Mutational analysis of an antibody Fv designed against a Bacteroidales excisionase family protein

The starting design is an antibody Fv that sits against a largely helical, arginine-rich face of an excisionase family DNA binding domain-containing protein from Bacteroidales. Structures and effects on binding are all computed, and none is measured experimentally.

Target: MLNEEVLKIVLNDKTFGQREAATIVGGRGRLFRLVGSGAIRAEKKPANRQNGRWYCNAFDVLKHAALK

Starting design: VH: EVQLQQSGAELARPGASVKLSCKASGYTFTDYDMQWVKQRPGQGLEWIGAIDLEGGFTRYIQNFKGKATLTADKSSSTAYMQLSSLASEDSAVYYCAREEFYGYRIALDYWGQGTSVTVSS VL: DIVMTQSPASLSMAIGEKVTIRCITSTDISKYLNWYQQKPGEPPKLLISEASKLQPGVPSRFSSSGYGTDFVFTIENMLSEDVADYYCLQTDGWPDTFGGGTKLEIK

Folding the sequences together gives this model.
Amino acid sequence: MLNEEVLKIVLNDKTFGQREAATIVGGRGRLFRLVGSGAIRAEKKPANRQNGRWYCNAFDVLKHAALK
Amino acid sequence: EVQLQQSGAELARPGASVKLSCKASGYTFTDYDMQWVKQRPGQGLEWIGAIDLEGGFTRYIQNFKGKATLTADKSSSTAYMQLSSLASEDSAVYYCAREEFYGYRIALDYWGQGTSVTVSS
Amino acid sequence: DIVMTQSPASLSMAIGEKVTIRCITSTDISKYLNWYQQKPGEPPKLLISEASKLQPGVPSRFSSSGYGTDFVFTIENMLSEDVADYYCLQTDGWPDTFGGGTKLEIK
């Protein structure tokens, strides 16, 4: 049986890249809406480029999963 | 300047396979995804799938699973699409297109010139 | 899949007239709609991203508006060089889907 508090701690230390995160939440626009609202915490790398890639908090991404 | 140079026209028999190429220049190849689009003569645009060059993931629309295989060679900045088990409905022009994916924008901003595939019966 | 209903399928307009093309989506796609122009023998060209943002170098007579499910593309003062096929594309939900296209001709 998985402990929810342990999962939250572990997953909050992990990220998904933007394509994988978009796959999990069911769309690229959907991902950006969730990031823009703060529902998914994310970091852009490199931060000083407009064409950087987003790395999304794994716990937040999985909380909004819409696979299939 | 951003350029996507696609390989030349293909003539193939039913049941054969072809491998189309799309060579990128003028930008950092792995910073963008590459997408592929089909257009039959006189018909609209049909999305095939995409390859994420950073993460290595490929995704295909259902109709192209098992038909199309997307790969890439980072050292030559070239993306590939292999079409298998060719049939007459695969006769079309195939485009590669770069996906702009920054600043909350999602757009196919640069396109290759297209590669014509003709499957003769 | 998100269904994109683009209308009209074809349109004949005189030089100087206003062109209106619509794209209606089966689900709310926010602003994640793009418009493309395709002239005969050429690849599609991106005109508008994020429902309303004109790409650099695209003439100001092109515009678009909309949010959610109902999007409108407009050409003010049609010119002969605007003869082309036009497509909407949604990039909100997997998989990406194109509208059926609009063939624009001179009357």

Numbering is sequential along each chain. Antibody residues are labeled VH or VL, and unlabeled residues belong to the target. VH Glu99 and VL Asp96 form salt bridges with Arg28, while VH Asp33 pairs with Arg19 and VH Glu54 with Arg53. VH Phe101, Tyr104 and Ile106 gather around target Phe32, and the third VL loop hydrogen-bonds to the target backbone between Gly26 and Arg30. This design is the initial lead.

The first variant changes VL Thr91, whose backbone hydrogen-bonds to Gly29, to Ile. Predicted affinity is essentially unchanged. Ile keeps the bond, which needs no particular side chain, and the mutation is not retained.

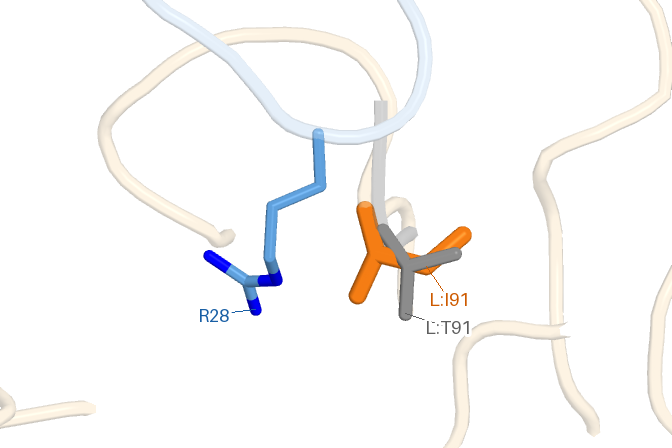
VL Thr91 to Ile near Arg28, with the old side chain in gray, the new one in orange and target residues in blue. Throughout, dashed lines are the polar contacts of just the one model drawn; the text goes by what most predictions agree on, which may be fewer bonds.

VL Tyr32, which lies against Gly29, Phe32 and Arg33 of the target, is mutated to Asp. The change is expected to reduce affinity and is discarded. No reliable binding mode emerges, possibly because a short carboxylate cannot replace the ring's broad contact.

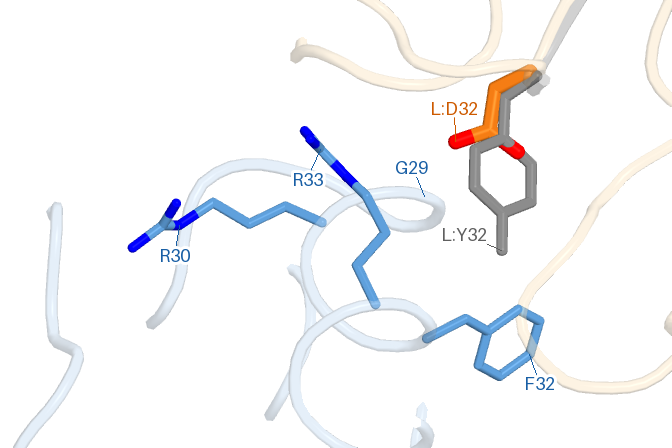
VL Tyr32 to Asp, overlaid on the lead's pose, with target Gly29, Arg30, Phe32 and Arg33.

VH Gly103 to Asp adds a side chain where the antibody only grazes Gln50. This variant scores above the starting design and becomes the current lead. The Asp forms a salt bridge with Lys44, which probably explains the gain. VH Tyr104 also reaches Gly36, although packing by VH Phe57 on Glu20 and VH Arg59 on Thr23 is lost.

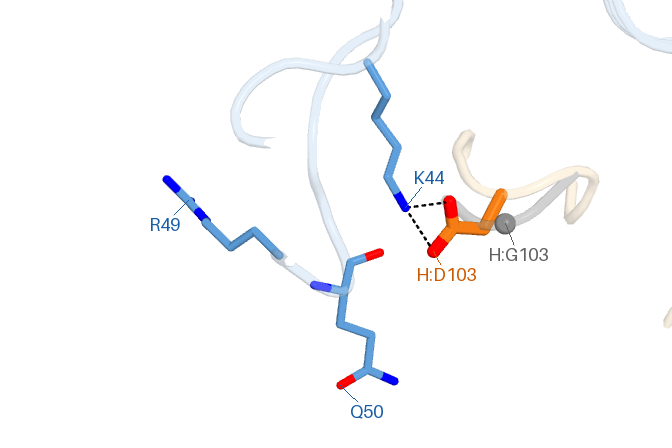
VH Gly103 to Asp with Lys44, Arg49 and Gln50.

VL Asp92 to Phe replaces a residue that pairs with Arg33, rests on Gly29 and makes backbone hydrogen bonds. Predicted affinity rises, and the mutation is carried forward. The ring lies against Gly29, Arg30 and Arg33, backbone bonding continues, and VL Asp28 takes over the Arg33 salt bridge. Arginines offer flat and aliphatic surfaces as well as charge, so the Phe likely adds packing while Arg33 stays paired.

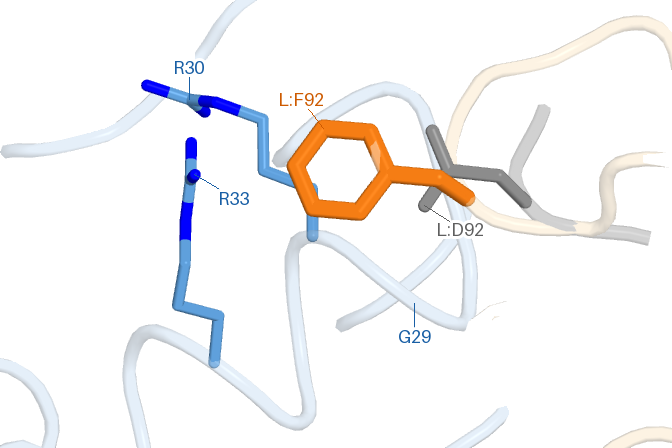
VL Asp92 to Phe with Gly29, Arg30 and Arg33.

VL Thr91, still bonded through its backbone to Gly29, is next changed to Leu. The variant scores level with the current lead and is set aside. Like Ile, Leu preserves the bond and adds no contact.

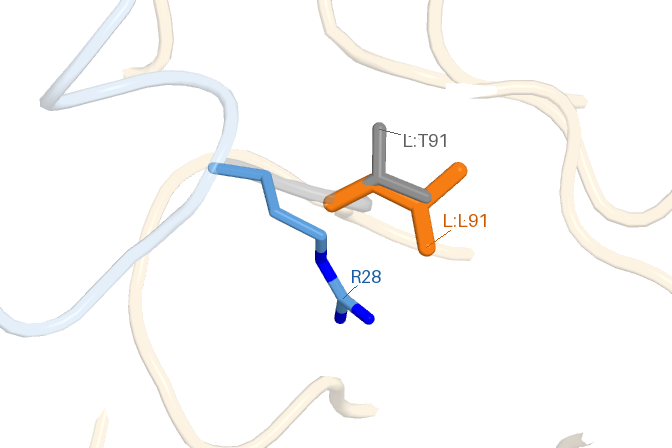
VL Thr91 to Leu near Arg28.

VH Glu99 to Gln neutralizes a side chain that packs and forms a salt bridge with Arg28. The mutation is predicted to destabilize the complex severely and is rejected. The Fv adopts a different pose, with Gln only brushing Gly29 and Arg33. Since the two side chains are similar in size, the charge appears to anchor the original arrangement.

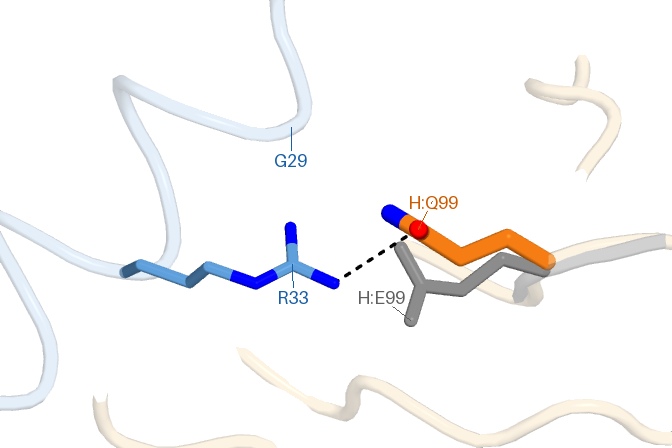
VH Glu99 to Gln with Gly29 and Arg33, the lead overlaid on the variant's pose.

VH Ile106, in contact with Arg28 and Phe32, is shortened to Val. This is computed to be favorable and joins the current lead. Val touches the same residues, so the contacts do not explain the improvement.

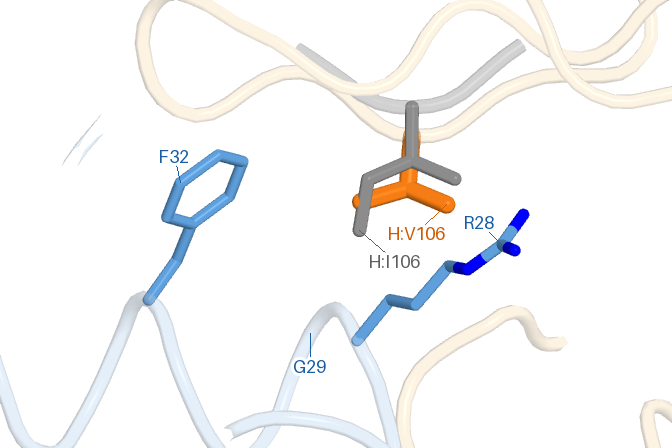
VH Ile106 to Val with Arg28, Gly29 and Phe32.

The next variant combines VH Glu99 to Asp with VL Thr91 to Leu, Gly93 to Asp and Trp94 to Tyr. In the current lead, VH Glu99 pairs with Arg28, VL Thr91 bonds to Gly29, VL Gly93 skims Gly26 and Gly27, and VL Trp94 rests on Gly26 and Arg28. The combination is expected to enhance affinity, and all four mutations are kept. VH Asp99 and VL Leu91 preserve the earlier interactions, VL Asp93 gains a salt bridge with Arg30, and VL Tyr94 extends its packing to Ala22 and Gly27. The new charge pair is a plausible contributor, but this variant cannot apportion the credit.

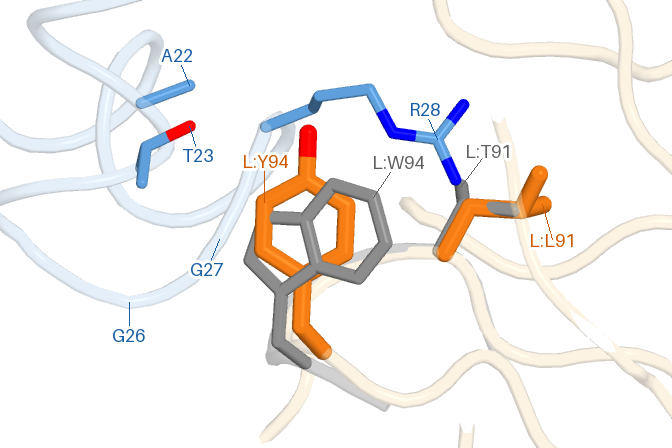
VL Trp94 to Tyr and VL Thr91 to Leu with Ala22, Thr23, Gly26, Gly27 and Arg28.

VH Arg59 to Ser, Tyr102 to Lys and Asp103 to Thr are combined with VL Phe92 to Leu. The outgoing residues respectively graze Thr23, lie on Asn51 and Gly52, pair with Lys44, and cover Gly29, Arg30 and Arg33. Predicted affinity falls sharply, and the set is dropped. VH Ser59 makes no stable contact, VH Lys102 puts positive charge near Arg53, VH Thr103 loses the salt bridge, and VL Leu92 misses Arg33. VH Tyr104 also leaves Phe32, Val35 and Gly36. Repulsion, lost pairing and lost packing may all contribute.

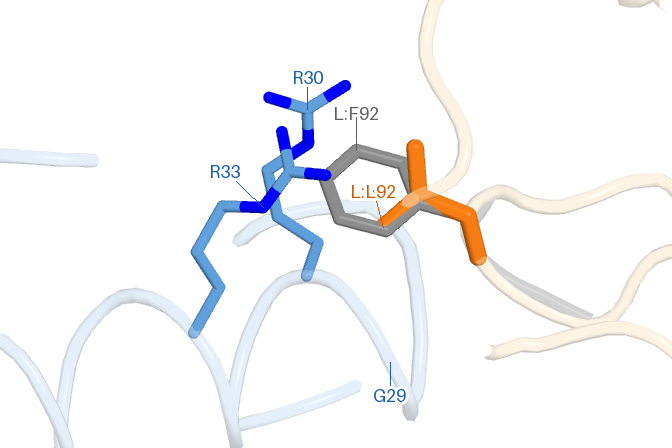
VL Phe92 to Leu with Gly29, Arg30 and Arg33.

VL Tyr94 to Glu alters the residue covering Ala22, Gly26, Gly27 and Arg28. The variant scores far below the current lead and is not kept. Glu forms salt bridges with Arg19 and Arg28, but the ring's packing and the backbone bond to Gly26 disappear, as do backbone bonds from VL Leu91 to Gly29 and VL Phe92 to Arg30. Extra charge pairs apparently cannot compensate for the loop's disturbed fit.

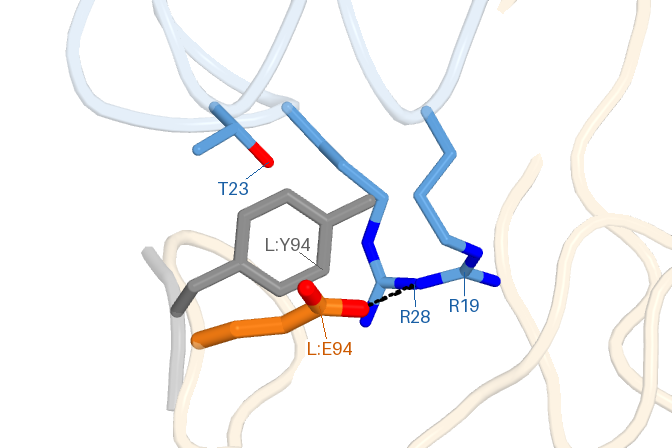
VL Tyr94 to Glu with Arg19, Thr23 and Arg28, the lead overlaid on the variant's pose.

The same VL Tyr94, spanning Ala22 and Gly26 to Arg28, is returned to Trp. Predicted affinity holds steady, and Tyr stays. Trp covers Gly26, Gly27 and Arg28 and keeps the backbone bond, so either ring seems adequate. This suggests that Tyr was not the main source of the earlier combined gain.

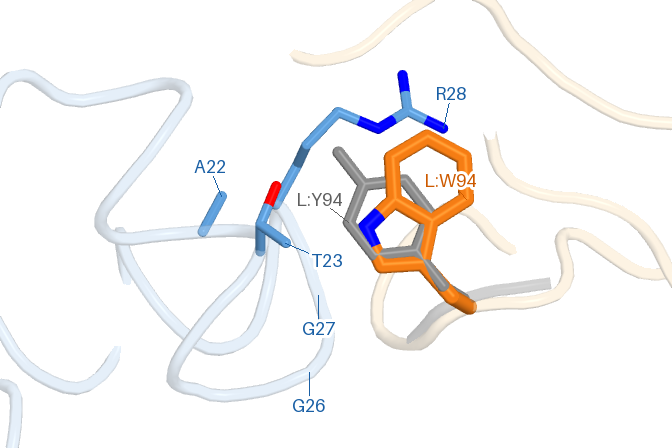
VL Tyr94 to Trp with Ala22, Thr23, Gly26, Gly27 and Arg28.

VL Leu91 to Ile revisits the position whose backbone bonds to Gly29. The change is computed to be neutral, and Leu remains. Ile keeps the bond and adds packing on Arg28 without evident benefit.

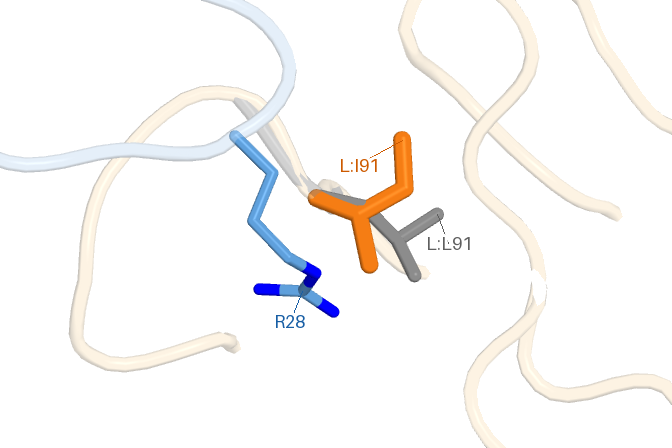
VL Leu91 to Ile near Arg28.

VH Asp99, a salt-bridge partner of Arg28, is mutated to Phe. This is expected to reduce affinity greatly and is rejected. The pose shifts, leaving the ring against Arg33. As with Gln, loss of the negative charge is the likely cause, although bulk may add to it.

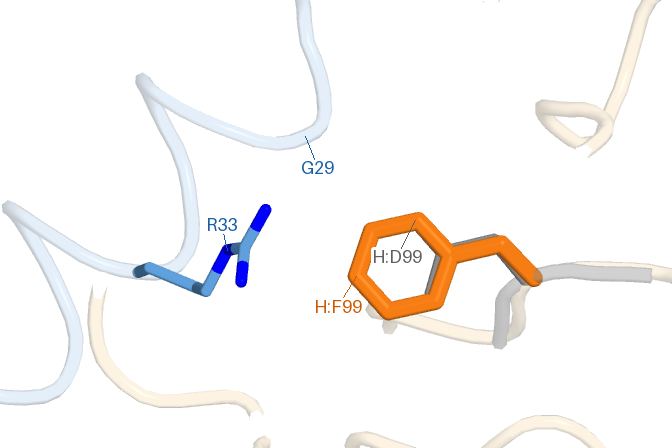
VH Asp99 to Phe with Gly29 and Arg33, the lead overlaid on the variant's pose.

Another variant joins VH Tyr32 to Glu with VL Tyr32 to Val, Leu91 to Tyr and Phe92 to Glu. VH Tyr32 only brushes Arg19, whereas the VL residues surround Gly29, with VL Tyr32 also touching Phe32 and VL Phe92 reaching Arg30 and Arg33. The set is computed to be strongly unfavorable and is discarded. No dependable pose is found. Removing the rings around Gly29 may be responsible, but no mutation is isolated.

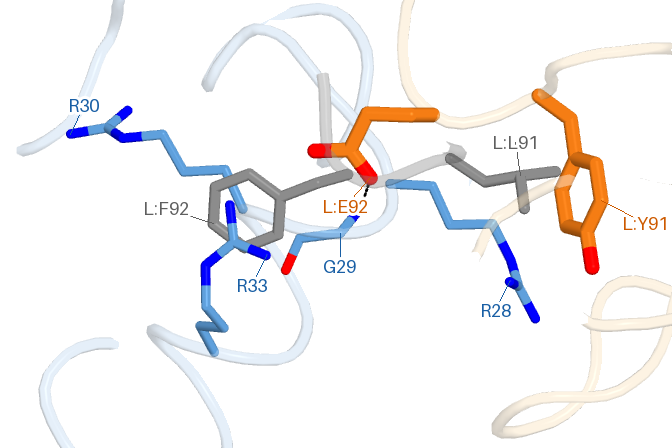
VL Phe92 to Glu and VL Leu91 to Tyr with Arg28, Gly29, Arg30 and Arg33.

VH Tyr104 to Glu is combined with VL Tyr32 to Leu, Phe92 to Thr and Asp96 to Tyr. VH Tyr104 contacts Phe32, Val35, Gly36 and Trp54, the two VL rings flank Gly29, and VL Asp96 pairs with Arg28. Predicted affinity falls steeply, and the current lead stands. The complex cannot be modelled with confidence, perhaps because aromatic packing and an Arg28 salt bridge are removed together.

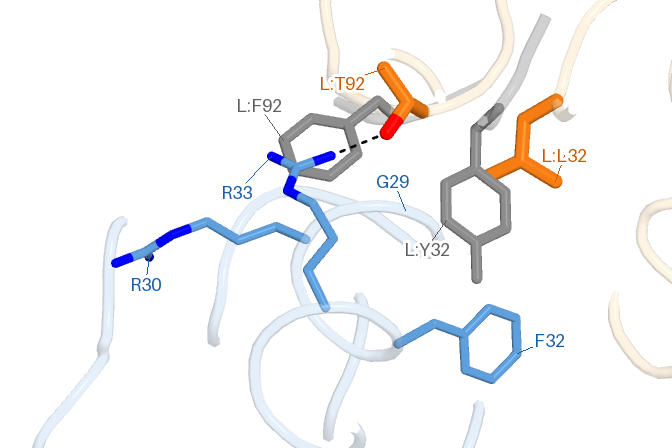
VL Phe92 to Thr and VL Tyr32 to Leu with Gly29, Arg30, Phe32 and Arg33.

The best design carries VH Asp99, Asp103 and Val106 with VL Leu91, Phe92, Asp93 and Tyr94. It scores far above the starting design, and its interface is modelled with confidence.

Final design: VH: EVQLQQSGAELARPGASVKLSCKASGYTFTDYDMQWVKQRPGQGLEWIGAIDLEGGFTRYIQNFKGKATLTADKSSSTAYMQLSSLASEDSAVYYCARDEFYDYRVALDYWGQGTSVTVSS VL: DIVMTQSPASLSMAIGEKVTIRCITSTDISKYLNWYQQKPGEPPKLLISEASKLQPGVPSRFSSSGYGTDFVFTIENMLSEDVADYYCLQLFDYPDTFGGGTKLEIK

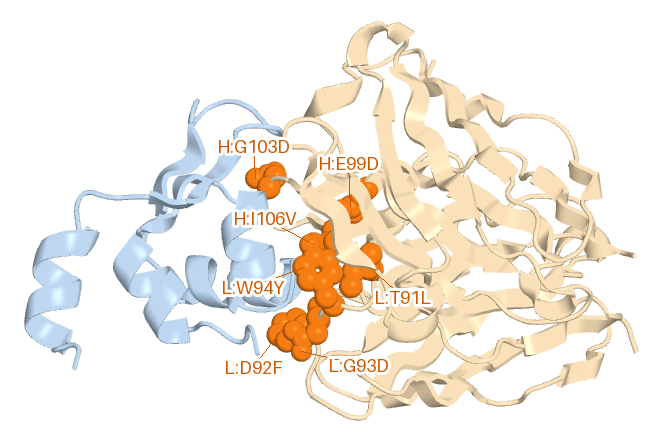
The final complex, with the target in pale blue, the Fv in pale orange and side chains that differ from the start as orange spheres.

The predictions favor acidic side chains aimed at this target's basic residues, most clearly Asp or Glu at VH 99, which shares Arg28 with VL Asp96. VH Asp103 pairs with Lys44, and the final model also places carboxylates at Arg19, Arg30, Arg33 and Arg53. Aromatic residues are favored over the glycine-rich stretch and adjoining helix: Tyr at VL 32, Phe at VL 92, and Tyr or Trp at VL 94. VH Phe101, Tyr104 and the small hydrophobic Val106 enclose target Phe32. VL 91 binds mainly through its backbone and accepts Thr, Ile or Leu. The predictions argue against removing the charge at VH 99, against trading the rings at VL 32 or 94 for acids despite the nearby arginines, and, less certainly, against positive charge near Arg53.